The target was an ATP-binding protein from Corynebacterium argentoratense, or possibly one domain of it: MFQSVDIKIGFKDSPRELTVSLSGDRDAVVGQIRGALEGSEQLLNLEDSLGRVYVVRVADISFVEIGTDSSRPVGFSV

The starting binder was a nanobody, numbered sequentially along its chain: QVQLVESGGGLVQPGGSLRLSCAASGILEEIPKGGWYRQAPGKQRELVARSMKPNLRSYADSVKGRFTISRDNDKSTVYLQMNSLKPEDTAVYYCNIMHEAKNGYQLLFSWGQGTQVTVSS

Backbone model:
């Protein structure tokens, strides 16, 4: 089975959201995202499964949502 | 859920000092991981100082040796001590704290509303 994980990025003072599909298992993607956000880098670089590169300023992020595989429900309460 | 209140800004002469505070209202489930950013008129918000791990602090080159980030975990407060202030430090200063949402799927960044620092000769 080929693994991919969707992430959604929200931005400060904007309703705009960015969704990126990353290759890999969820734990690897979580580690990648946390490592980038906990470091000293001002830019978050993401490459999706189609090879597109997204560059996001850490200073503009309000949230990062990391998706789950199809065997788990979304954790949001309705 | 978590709300942040910055304080300590104001008008100061070059060479002066200010201490900014960022108090979290509400209960944080983990040690605050966060820092300070600033935005001058017409410029992008830039990193000033961050403390994301107990033994790691990072600073913008322009403030190294003059600014110190610290925190008081018992009070859920992050501080920025600013010494030897210069006119180019004039900006709105924002604190930011990263924390995990209770749902287990989101990393959230709580932002304060900002506190003005003006360094004027």
């Amino acid at each position: 089975m080929f693994q991919s994980v969707d992430i959604k990025i929200g931005f400060k003072d904007s309703p705009r959201e960015l969704t990126v599909s990353l290759s890999g298992d969820r734990d690897a993607v979580v580690g990648q995202i946390r490592g980038a956000l906990e470091g000293s880098e001002q830019l978050l670089n993401l490459e999706d499964s189609l090879g597109r590169v997204y560059v996001v300023r850490v200073a503009d992020i309000s949230f990062v949502e990391i998706g789950t595989d199809s065997s788990r429900p979304v954790g949001f309460s309705v | 859920q978590v709300q942040l209140v910055e304080s300590g800004g104001g008008l100061v002469q070059p060479g002066g000092s200010l201490r900014l505070s960022c108090a979290a209202s509400g209960i944080l489930e983990e040690i605050p991981k966060g820092g300070w950013y600033r935005q001058a008129p017409g410029k992008q918000r830039e990193l000033v100082a961050r403390s994301m791990k107990p033994n790691l602090r990072s600073y913008a080159d322009s403030v190294k040796g003059r600014f110190t980030i610290s925190r008081d975990n018992d009070k859920s407060t992050v501080y920025l001590q600013m010494n030897s202030l210069k006119p180019e430090d004039t900006a709105v200063y924002y604190c930011n704290i990263m924390h995990e949402a209770k749902n287990g799927y989101q990393l959230l960044f709580s932002w304060g509303q900002g506190t003005q620092v003006t360094v004027s000769s």

All structures and effects on binding described here were computed by a predictive model, and none was measured.

The first variant was K33->S, in the binder's CDR1. K33 formed a salt bridge with the target's E38 while lying near the like-charged R34. The change was a predicted loss, and the model could no longer place the binder reliably. The attraction to E38 probably mattered more than any repulsion from R34.

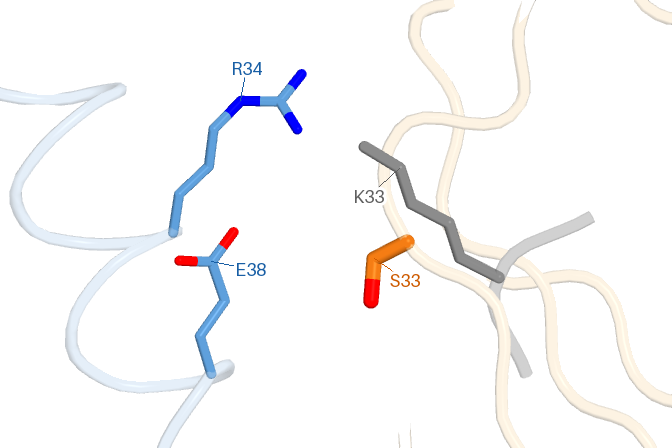
K33->S beside target R34 and E38, with the old side chain in gray, the new one in orange and target residues in blue. In every panel, a dashed line is a polar contact in that particular model; only those that persist from model to model count as bonds in the text.

In CDR3, F109->S replaced a ring that rested against target L37, I61 and S62, at a position whose backbone hydrogen-bonded to that of S62. This variant underperformed badly in silico. No dependable binding pose emerged, likely because a small polar side chain could not cover the hydrophobic surface of L37 and I61.

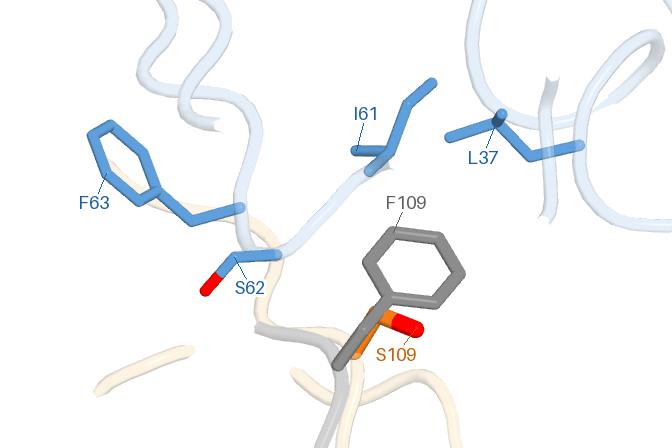
F109->S with target L37, I61, S62 and F63.

F109->E put a longer, charged side chain in place of the same ring. The predicted loss was large, and the binder's placement was again uncertain. Glutamate has more reach than serine, but burying its carboxylate against leucine and isoleucine would be expected to cost a good deal.

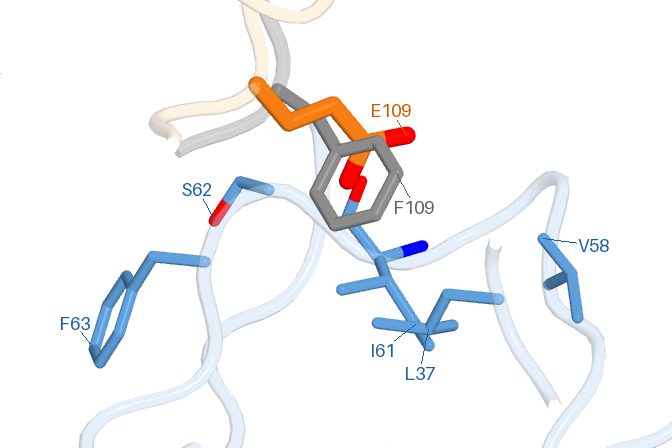
F109->E overlaid on the parent's pose, with target L37, V58, I61, S62 and F63.

Nearby in CDR3, L107 touched target R34 and made a backbone hydrogen bond with V64, on a target strand. L107->I produced a large predicted gain and became the parent sequence. Isoleucine kept the backbone pairing and contacted I33 and L37 as well as R34, all on a target helix. Its branch close to the backbone favors an extended strand and may also have fitted the helix better.

Contacts shifted elsewhere too. Binder L47 and S58 now met target E41, and binder R50 traded a hydrogen bond to the backbone of G39 for one to S40. Binder G104 and Q106 lost their hydrogen bonds to target R26 and E65.

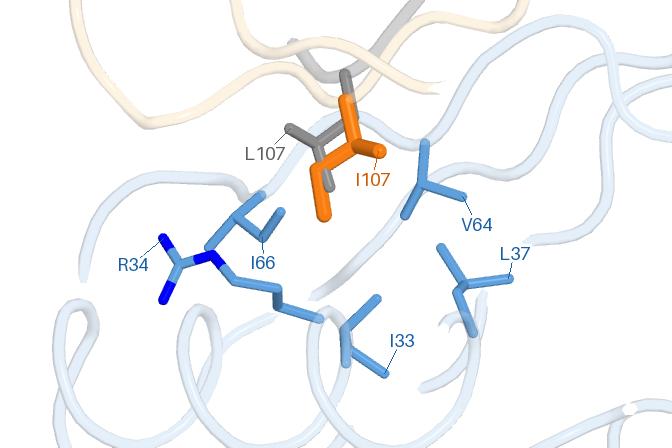
L107->I with target I33, R34, L37, V64 and I66.

Y105->S removed another CDR3 ring. The tyrosine lay against target R26, V30 and I66, hydrogen-bonded to D27 and paired its backbone with I66. Serine underperformed the new parent in silico. Only the backbone pairing survived at this position, and binder I107 lost touch with target R34, suggesting that the ring helped seat the loop against the helix.

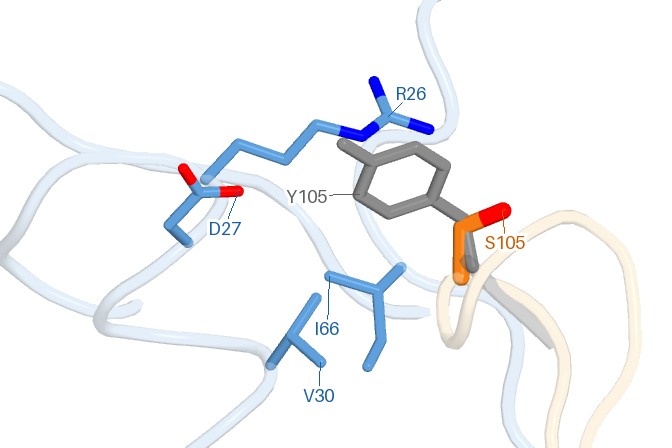
Y105->S with target R26, D27, V30 and I66.

E100, also in CDR3, lay against target R34 and formed a salt bridge with it. The variant E100->V outperformed the parent in silico and was carried forward alongside I107. Valine still touched R34, while binder I107 added a contact with target I66 and binder K33 settled against E38. A compact nonpolar group may have suited the arginine's hydrocarbon stem, and an exposed salt bridge often contributes little because water competes for both charges.

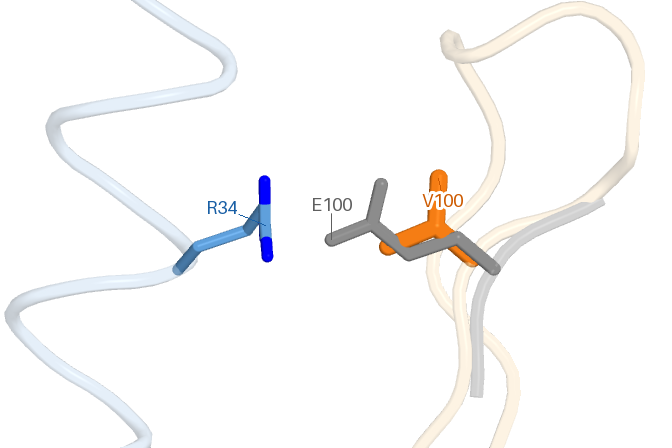
E100->V with target R34.

I107->A shortened the binder side chain that now reached target I33, R34, L37 and I66. A large predicted loss followed, with no trustworthy model of the complex. Alanine can make the same backbone hydrogen bonds, so the likely problem was the space its methyl group left empty between helix and strand.

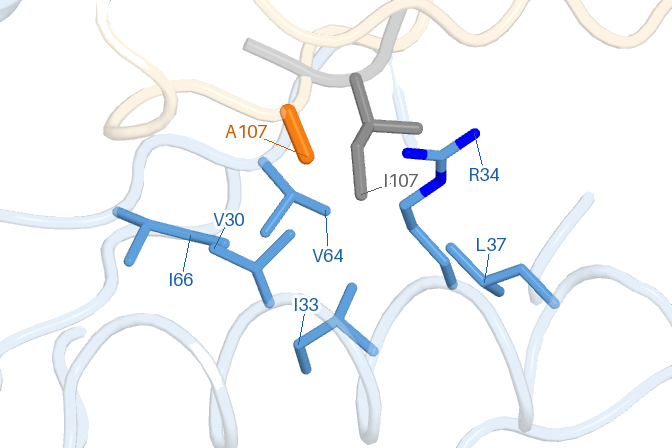
I107->A with target V30, I33, R34, L37, V64 and I66.

In the binder's CDR2, S58 touched E41 on a target loop. S58->N performed about as well as the parent in silico and was not kept. Asparagine retained the contact and added a hydrogen bond to E41, which perhaps only replaced bonds that both groups could already make with water.

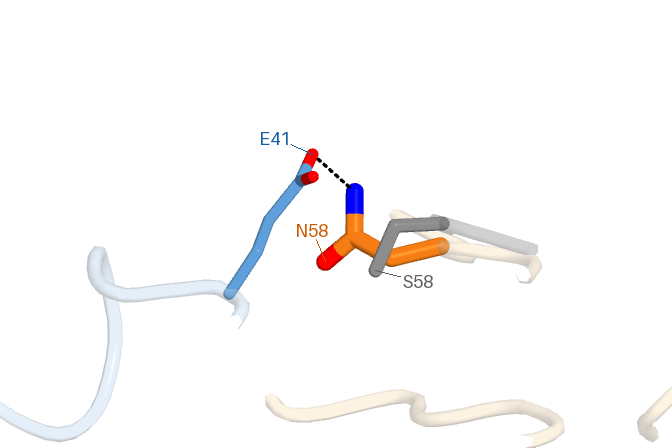
S58->N with target E41.

R50->K kept the positive charge at a CDR2 position where arginine hydrogen-bonded to the backbone of target L37 and S40. The result was a predicted loss. Lysine held on to L37 but bonded to G39 in place of S40, and binder K53 lost its contact with target E38. Arginine's broad guanidinium group may have better spanned the backbone carbonyls at the end of the helix.

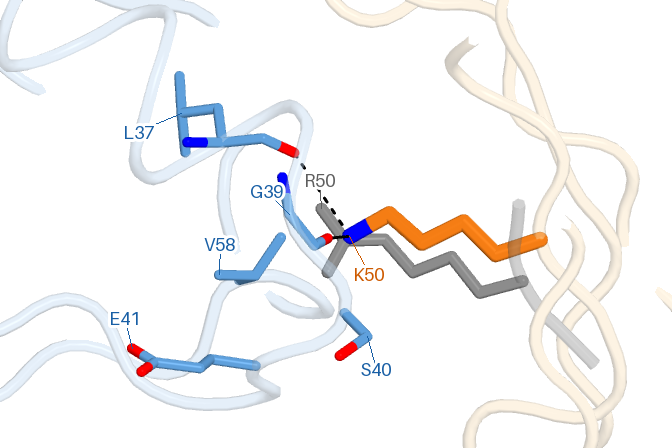
R50->K with target L37, G39, S40, E41 and V58.

E29->Y changed a CDR1 residue that only grazed target R34. The variant fell far short of the parent in silico, and its position on the target was unreliable. So slight an original contact did not explain the outcome, although an effect on the shape of CDR1 was possible.

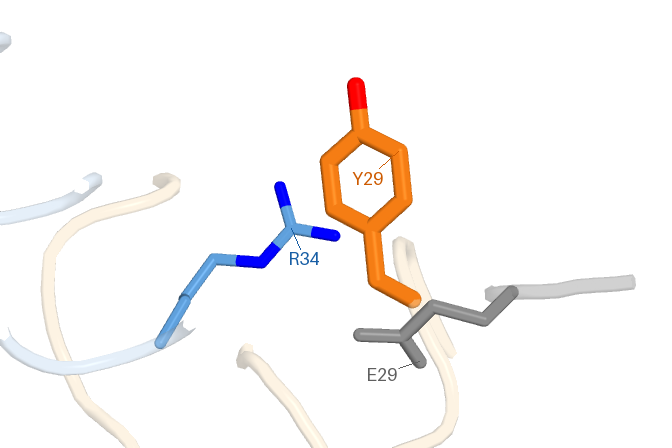
E29->Y with target R34.

Y105->H tried a smaller ring in CDR3, where the parent's tyrosine contacted target R26, D27, V30 and I66. This brought a large predicted loss. Histidine kept the backbone pairing with I66 and both touched and hydrogen-bonded to R26, but its side chain missed D27, V30 and I66. Being aromatic was apparently not enough without tyrosine's reach.

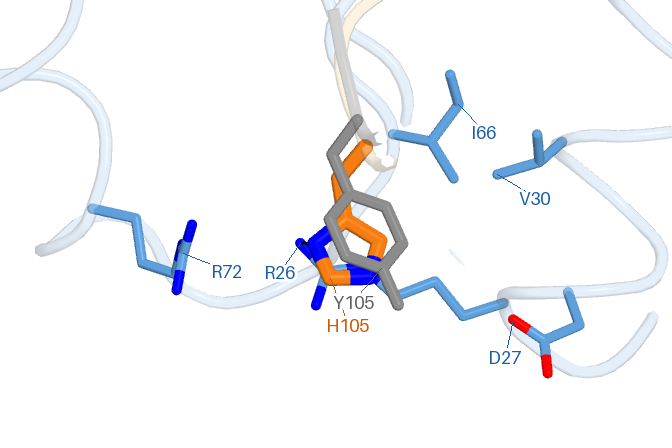
Y105->H with target R26, D27, V30, I66 and R72.

Y105->D swapped the same tyrosine for an acid next to target R26. It underperformed by a wide margin in silico. Aspartate formed a salt bridge with R26 and preserved the backbone pairing, but gave up the ring's other contacts. The charge pair seemingly could not replace that coverage, and the negative charge of nearby target D27 may have worked against it.

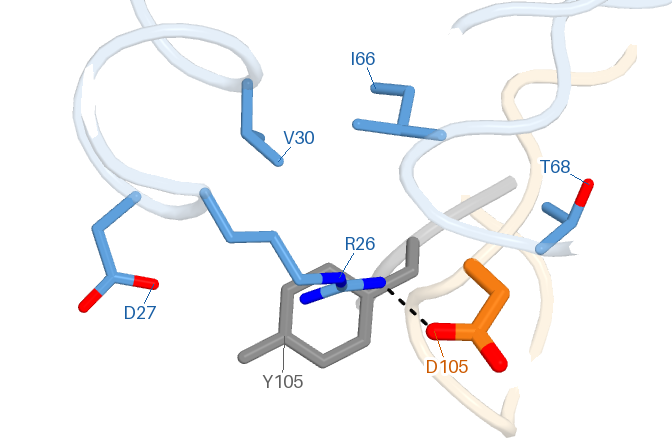
Y105->D with target R26, D27, V30, I66 and T68.

With Y105->T, a short, branched side chain replaced the ring spanning target R26 to I66. The predicted loss was again large. Threonine retained only the backbone bond to I66, and binder I107 lost its own contact with that residue. Like the other replacements, it was probably too small to cover the site, though the contacts did not explain why it fared worse than serine had.

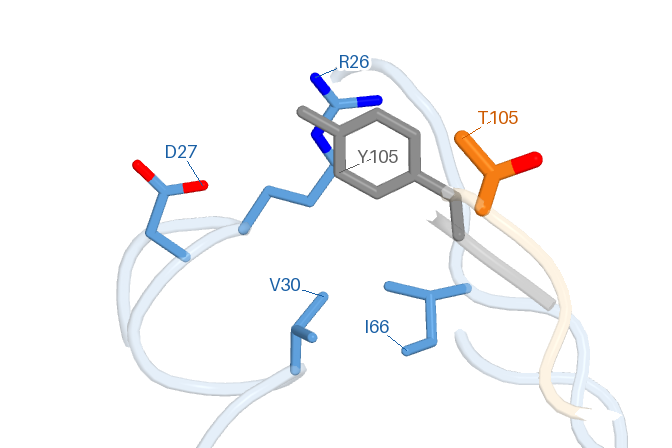
Y105->T with target R26, D27, V30 and I66.

F109->A cut the binder's ring beside target L37, I61 and S62 back to a methyl group. The model predicted a large loss and could not settle on a credible pose. Since alanine is nonpolar, polarity alone was unlikely to explain the earlier serine and glutamate results. The position appeared to need hydrophobic bulk.

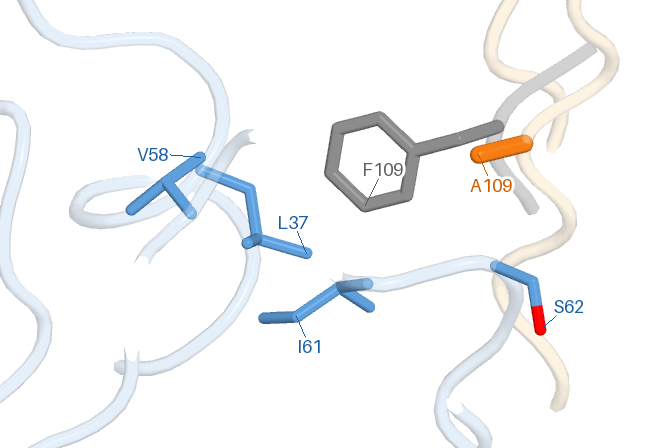
F109->A with target L37, V58, I61 and S62.

S58->I placed a hydrophobic side chain where the binder's serine touched target E41. There was essentially no predicted change, and the parent sequence stayed as it was. Isoleucine also rested against E41. With serine, asparagine and isoleucine all behaving alike, this position seemed to be a tolerant edge of the interface.

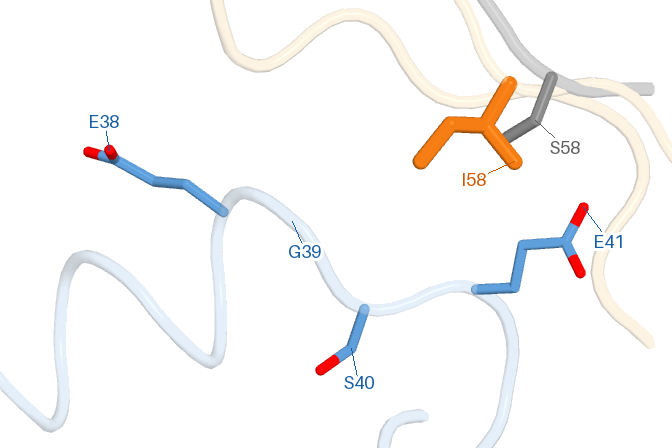
S58->I with target E38, G39, S40 and E41.

I107->T kept the branched shape of the binder residue lying among target I33, R34, L37 and I66, but made it smaller and polar. In silico it underperformed severely, leaving the docking in doubt. Threonine favors strands too, so that preference was apparently insufficient without enough hydrocarbon to fill the site.

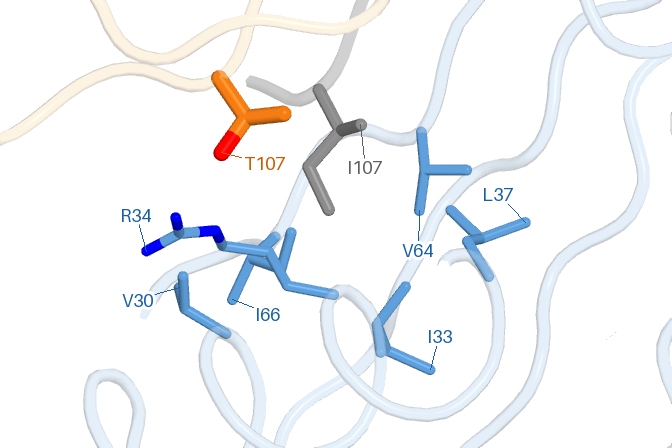
I107->T overlaid on the parent's pose, with target V30, I33, R34, L37, V64 and I66.

R50->P removed the binder arginine that bonded to the backbone of target L37 and S40. This was a large predicted loss. Proline, which cannot donate a hydrogen bond, merely brushed E41. Binder K33 also lost its salt bridge to target E38, and binder K53 no longer touched that residue. Proline may have distorted the binder's strand in addition to removing its hold on the helix end.

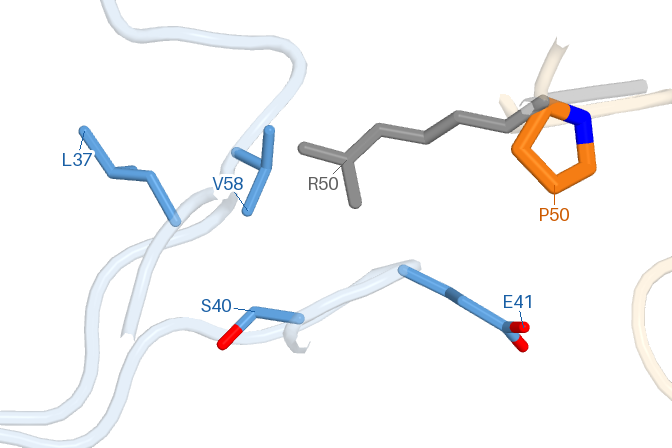
R50->P with target L37, S40, E41 and V58.

I107->K introduced a long, charged side chain where isoleucine contacted target I33, R34, L37 and I66. Lysine gave a large predicted loss and no convincing arrangement of the two proteins. Its charge would have entered a mostly hydrophobic site next to the positive R34, a plausible double penalty.

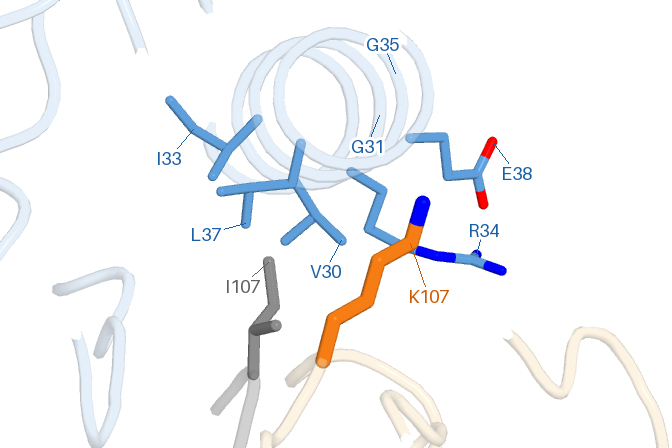
I107->K overlaid on the parent's pose, with target V30, G31, I33, R34, G35, L37 and E38.

I107->L restored the starting residue at that site between the target's helix and strand, now with V100 present in the binder. It underperformed the parent in silico. Leucine kept the backbone bond to target V64 and touched I33, R34 and V64, but missed L37 and I66. Because the two side chains have the same size and similar hydrophobicity, the difference probably came down to where they branch.

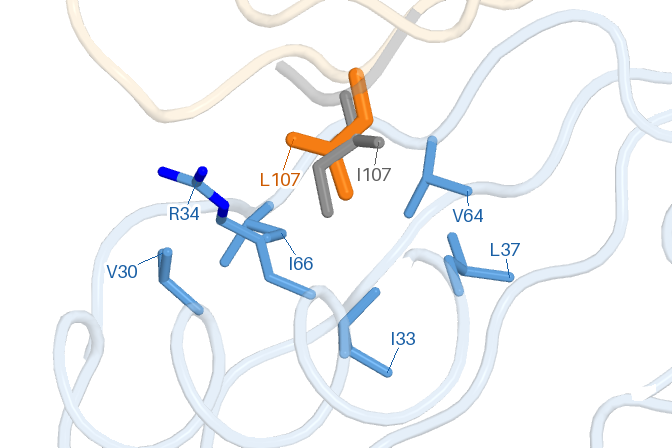
I107->L with target V30, I33, R34, L37, V64 and I66.

The best design carried L107->I and E100->V. It far outperformed the starting nanobody in silico, and its interface was predicted with confidence.

Its sequence was: QVQLVESGGGLVQPGGSLRLSCAASGILEEIPKGGWYRQAPGKQRELVARSMKPNLRSYADSVKGRFTISRDNDKSTVYLQMNSLKPEDTAVYYCNIMHVAKNGYQILFSWGQGTQVTVSS

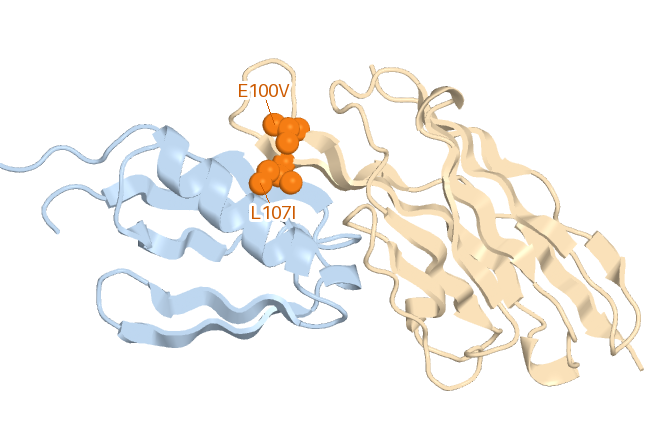
The final complex, with the target in pale blue, the binder in pale orange and the side chains that differ from the start as orange spheres.

The predictions favored a binder whose CDR3 paired its backbone with the target strand at S62, V64 and I66, using binder positions 109, 107 and 105 to cover the surface between that strand and the helix. Position 109 did best with a large hydrophobic ring against target L37 and I61. Position 107 preferred isoleucine, even over leucine, among target I33, R34, L37 and I66. Position 105 preferred tyrosine, which could reach target R26, V30 and I66 while hydrogen-bonding to D27. Smaller or charged replacements at these positions were all predicted losses.

Around this core, the predictions favored binder K33 for its salt bridge to target E38, R50 for its hydrogen bonds to the target backbone at L37 and S40, and valine over glutamate at position 100 beside target R34. Position 58 tolerated both polar and nonpolar side chains, whereas tyrosine at 29 and proline at 50 were best avoided. A new hydrogen bond or salt bridge was no guarantee of a predicted gain, least of all when it came at the expense of close hydrophobic contact.